Tuning a nanobody against ribosome-binding factor A

The target is ribosome-binding factor A from Burkholderia vietnamiensis: MSRKRTSPNRNVQIADQIQRDLSELIMREVKDPRIGIVTIQSVELTPDYAHAKVYFTALTGDPEKTQEALNHASGHLHNLLFKRLHIHTVPTLHFHYDQTIEKAVEMSRLIKEANSTRAKDDDEAGAPAQDD

The starting nanobody, numbered sequentially along its chain, is: QVQLQESGGGLVQAGGSLRLSCAGSGRTDDLYYSAWFRQAPGKEREFVSSIRKDGSGIVYRDSVKGRFTIARDNAANAVYLQMNSLKPEDTAVYYCAAQDAGTNELYWGQGTQVTVSS

Nothing here is measured; all structures and effects on binding are computed.

What happens when the binder takes R52F in CDR2 and A101Y in CDR3?

Prediction: This mutant is expected to be a weaker binder than the starting design. Neither can be placed reliably on the target, so contacts cannot explain the result.

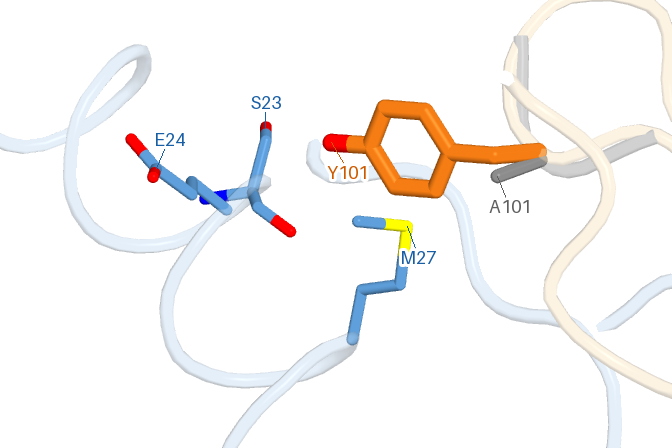
A101Y near target S23, E24 and M27, with the binders overlaid, the old side chain gray, the new one orange and target residues blue. Each close-up shows one of several predicted models, with close polar atoms joined by dashes; the text follows the consensus of the predictions, so the two can differ.

How does the starting design respond to Y32I in CDR1 with E105P in CDR3?

Prediction: Predicted affinity decreases. An aromatic ring is gone and proline restricts the backbone, but without a dependable pose neither replacement can be blamed.

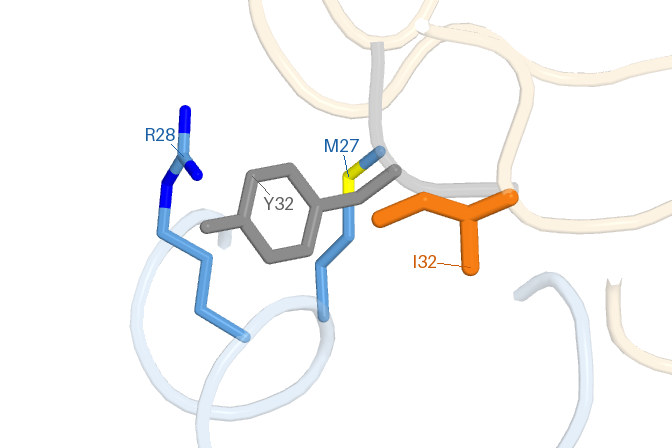
Y32I beside target M27 and R28.

What about larger aromatic side chains, Y33W in CDR1 and L106F in CDR3?

Prediction: The pair is predicted to diminish binding. Where the nanobody sits remains uncertain, and so does the cause.

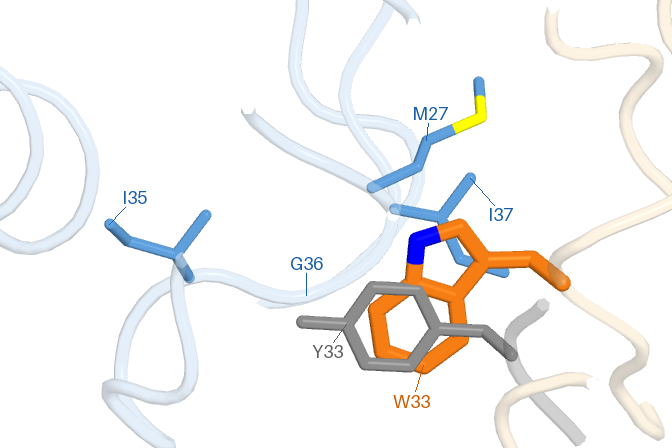
Y33W with target M27, I35, G36 and I37.

What does Y32L do alone?

Prediction: Predicted binding is weaker. Leucine seems a poor substitute for this tyrosine, although there is no trustworthy interface to show why.

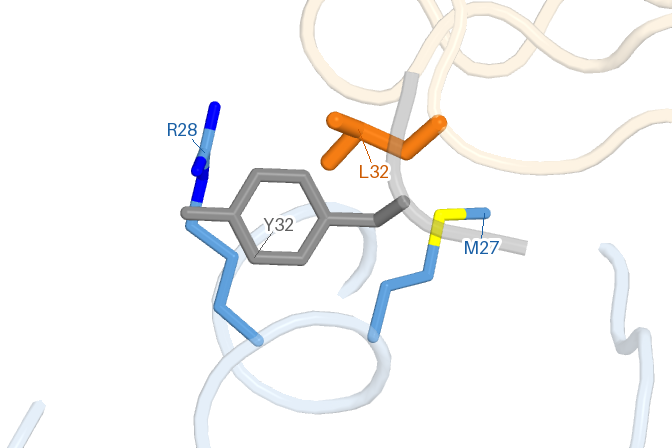
Y32L next to target M27 and R28.

Suppose D30R reverses a charge in CDR1 while L106V shortens a CDR3 side chain?

Prediction: Modelled affinity decreases. The binding geometry is still unresolved, and the two effects cannot be separated.

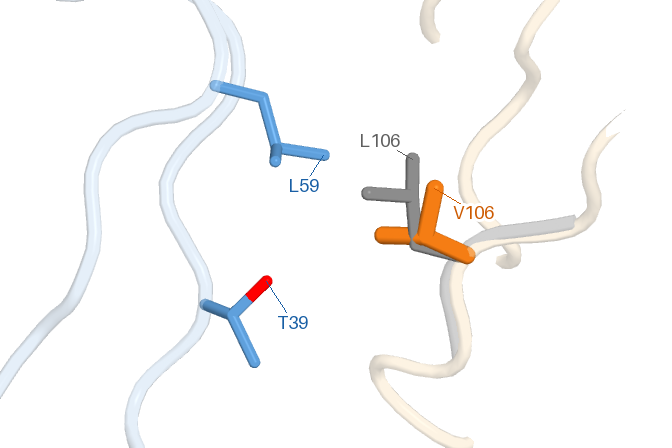
L106V near target T39 and L59, with the binders overlaid.

And if D30L simply removes that charge?

Prediction: A weaker binder is expected, again with no settled pose. Both replacements of binder D30 give up an acid, hinting that its charge is useful here. The starting design remains the current lead.

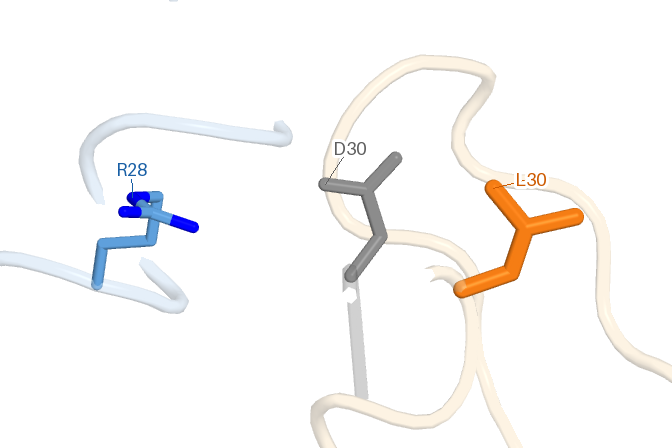
D30L beside target R28.

What follows from V59T in CDR2 together with N104Q in CDR3?

Prediction: Predicted binding is far stronger, and this mutant becomes the current lead. A well-defined complex now emerges. Binder Q104 rests against target S23, T39 and I40 and hydrogen bonds to the I40 backbone, while binder T59 only grazes target P33. Glutamine is one carbon longer than asparagine, which may let its amide reach that backbone, but the replacements arrive together and neither earns sole credit.

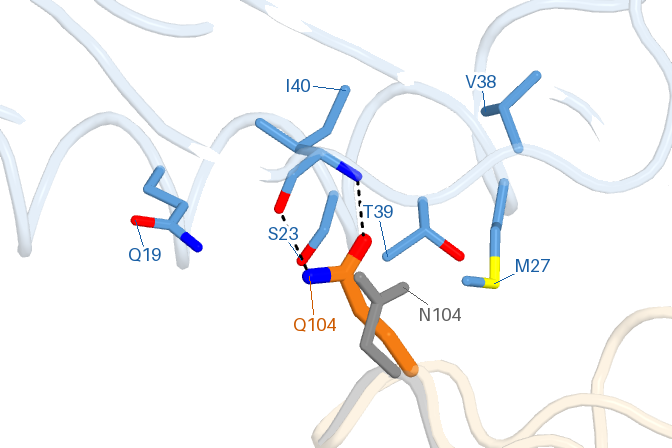
N104Q among target Q19, S23, M27, V38, T39 and I40.

With those two carried forward, what is the effect of D54W in CDR2?

Prediction: Predicted affinity decreases sharply. Binder D54 forms a salt bridge with target K31, whereas tryptophan finds no lasting partner. A new contact between binder F37 and target I37 does not compensate. The likely lesson is that this lysine calls for an opposite charge more than for a large ring.

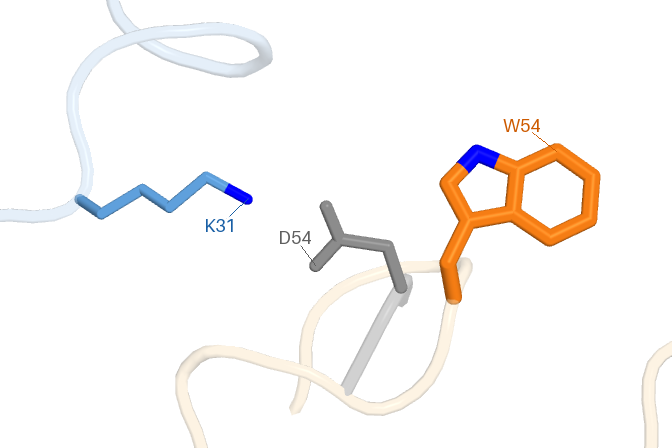
D54W beside target K31.

How does the current lead fare with A101V and the reversion Q104N?

Prediction: It is expected to be a much weaker binder. In the lead, binder A101 brushes target S23, E24, M27 and R28 while Q104 holds the target's I40 backbone; the mutant has no reliable placement at all. Since it retains T59, the result supports a role for glutamine's reach, though valine could contribute to the loss.

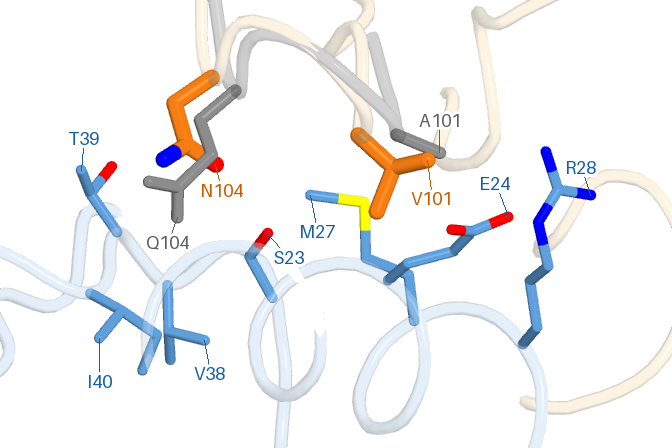
Q104N and A101V in overlaid binders, with target S23, E24, M27, R28 and V38 to I40.

What if Y32R puts a positive charge in CDR1?

Prediction: This is predicted to diminish binding greatly. Binder Y32 lies against M27 and R28 on a target helix. Arginine keeps the methionine contact but brings its charge close to R28, and the pose shifts, separating binder F37 from target T60. Repulsion and loss of the ring are both plausible causes.

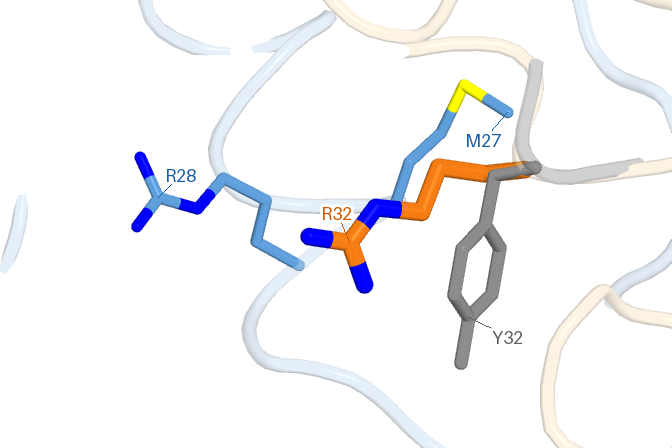
Y32R near target M27 and R28, with the binders overlaid.

What comes of Q99G in CDR3?

Prediction: Computed binding is far weaker. Binder Q99 touches target M27 and hydrogen bonds to the backbone of V38 in a target strand. With glycine, the complex is no longer well defined, perhaps because that anchor is missing and the loop is more flexible.

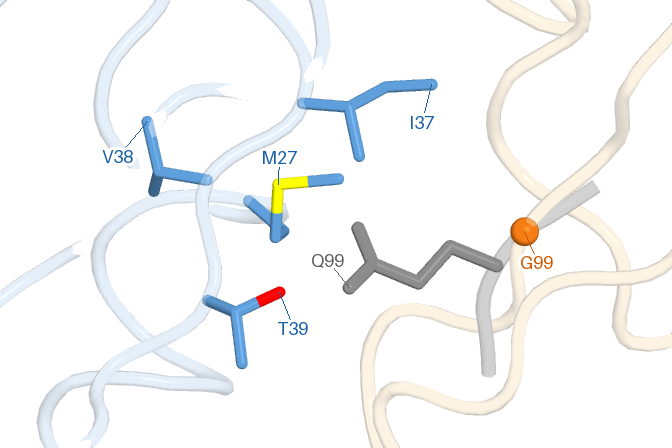
Q99G with target M27, I37, V38 and T39.

How does R52M in CDR2 compare with the current lead?

Prediction: Predicted affinity decreases. Although binder R52 sits near the positive target K31, it donates hydrogen bonds to the backbone of target I26, M27 and V30. Methionine cannot make these bonds and only skims M27, and binder L106 also loses contact with target L59. The bonds appear to be worth more than relief from repulsion.

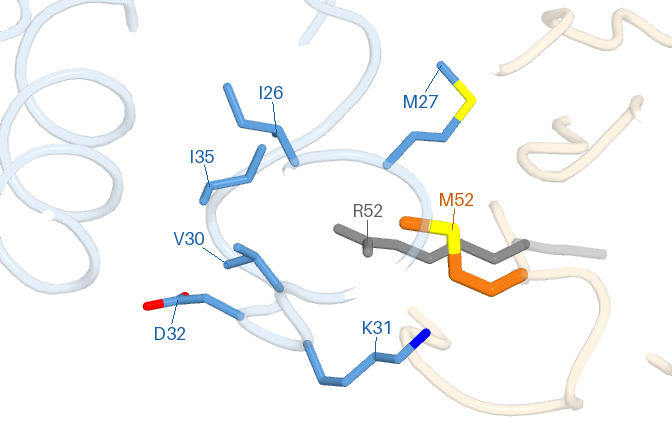
R52M among target I26, M27, V30, K31, D32 and I35.

What happens when Y33I exchanges a CDR1 ring for a branched side chain?

Prediction: The replacement is predicted to boost binding, and it joins the current lead. Isoleucine preserves tyrosine's contacts with target G36 and I37 and adds M27. Binder A101 also settles against that methionine. A compact hydrophobic group seems to fit this nonpolar patch better than a ring, consistent with the earlier mutant containing Y33W.

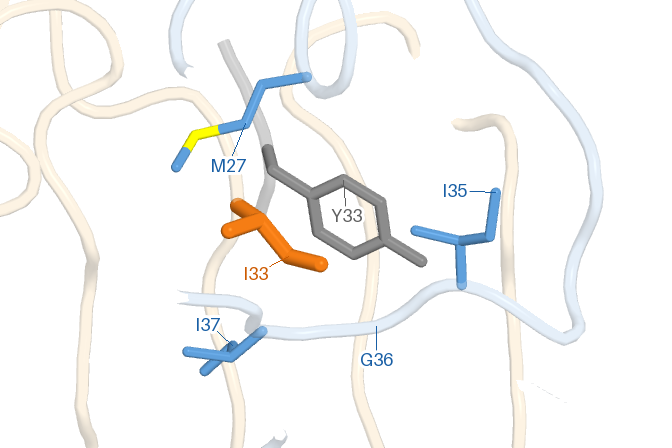
Y33I with target M27, I35, G36 and I37.

What do two new charges, Y32E and A101R, do to this lead?

Prediction: A much weaker binder is expected. Binder E32 touches target M27 but loses the tyrosine's contact with R28, forming no salt bridge in exchange. Binder R101 gives up alanine's backbone hydrogen bond to target S23 and its contact with M27, and approaches the like-charged R28. The salt bridge from binder D30 to R28 also disappears. Either replacement could be responsible, but an opposite charge nearby evidently does not guarantee pairing.

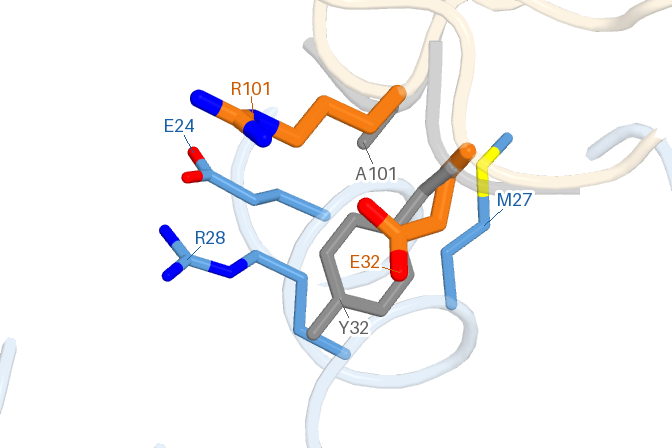
A101R and Y32E near target E24, M27 and R28.

What about G57V in CDR2 combined with A101I?

Prediction: Predicted affinity increases, and both replacements are kept. Binder G57 scarcely reaches target P33, whereas valine nestles against K31 and P33. Binder I101 retains the backbone hydrogen bond to target S23 and extends its packing from M27 to E24 and R28, whose side chains have nonpolar stems. Fuller packing at either site may outweigh the lost salt bridge between binder D30 and target R28.

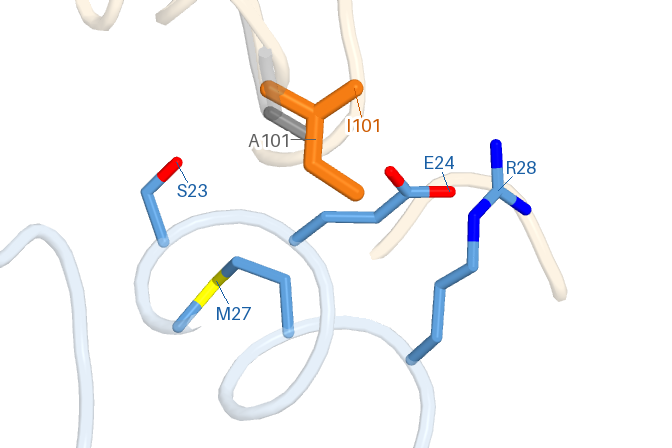
A101I against target S23, E24, M27 and R28.

The best design overall carries Y33I, G57V, V59T, A101I and N104Q, and has a confidently modelled interface with far stronger predicted binding than the start: QVQLQESGGGLVQAGGSLRLSCAGSGRTDDLYISAWFRQAPGKEREFVSSIRKDGSVITYRDSVKGRFTIARDNAANAVYLQMNSLKPEDTAVYYCAAQDIGTQELYWGQGTQVTVSS

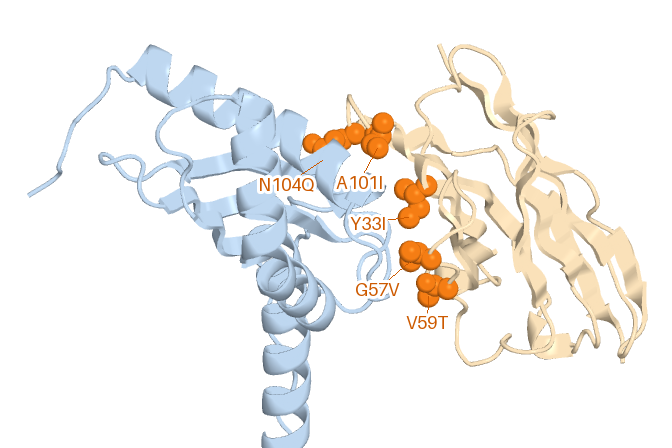
The final complex, with the target pale blue, the binder pale orange and side chains that differ from the start as orange spheres.

The predictions favor a binder that surrounds target M27 with hydrophobic surface, using tyrosine at 32 and isoleucine at 33 and 101. Binder V57 covers the neighboring target loop, though its benefit is not separated from that of I101. Binder F37, F47, L106 and W108 form another nonpolar patch around target L59 and T60.

They also favor long polar side chains that reach the target's backbone: binder R52 for target M27, V30 and I35, binder Q99 for V38, and probably binder Q104 for I40. An acid at binder position 54 suits target K31. Avoid shortening these anchors or making them hydrophobic, and avoid charge at binder position 32 or arginine at 101, beside target R28.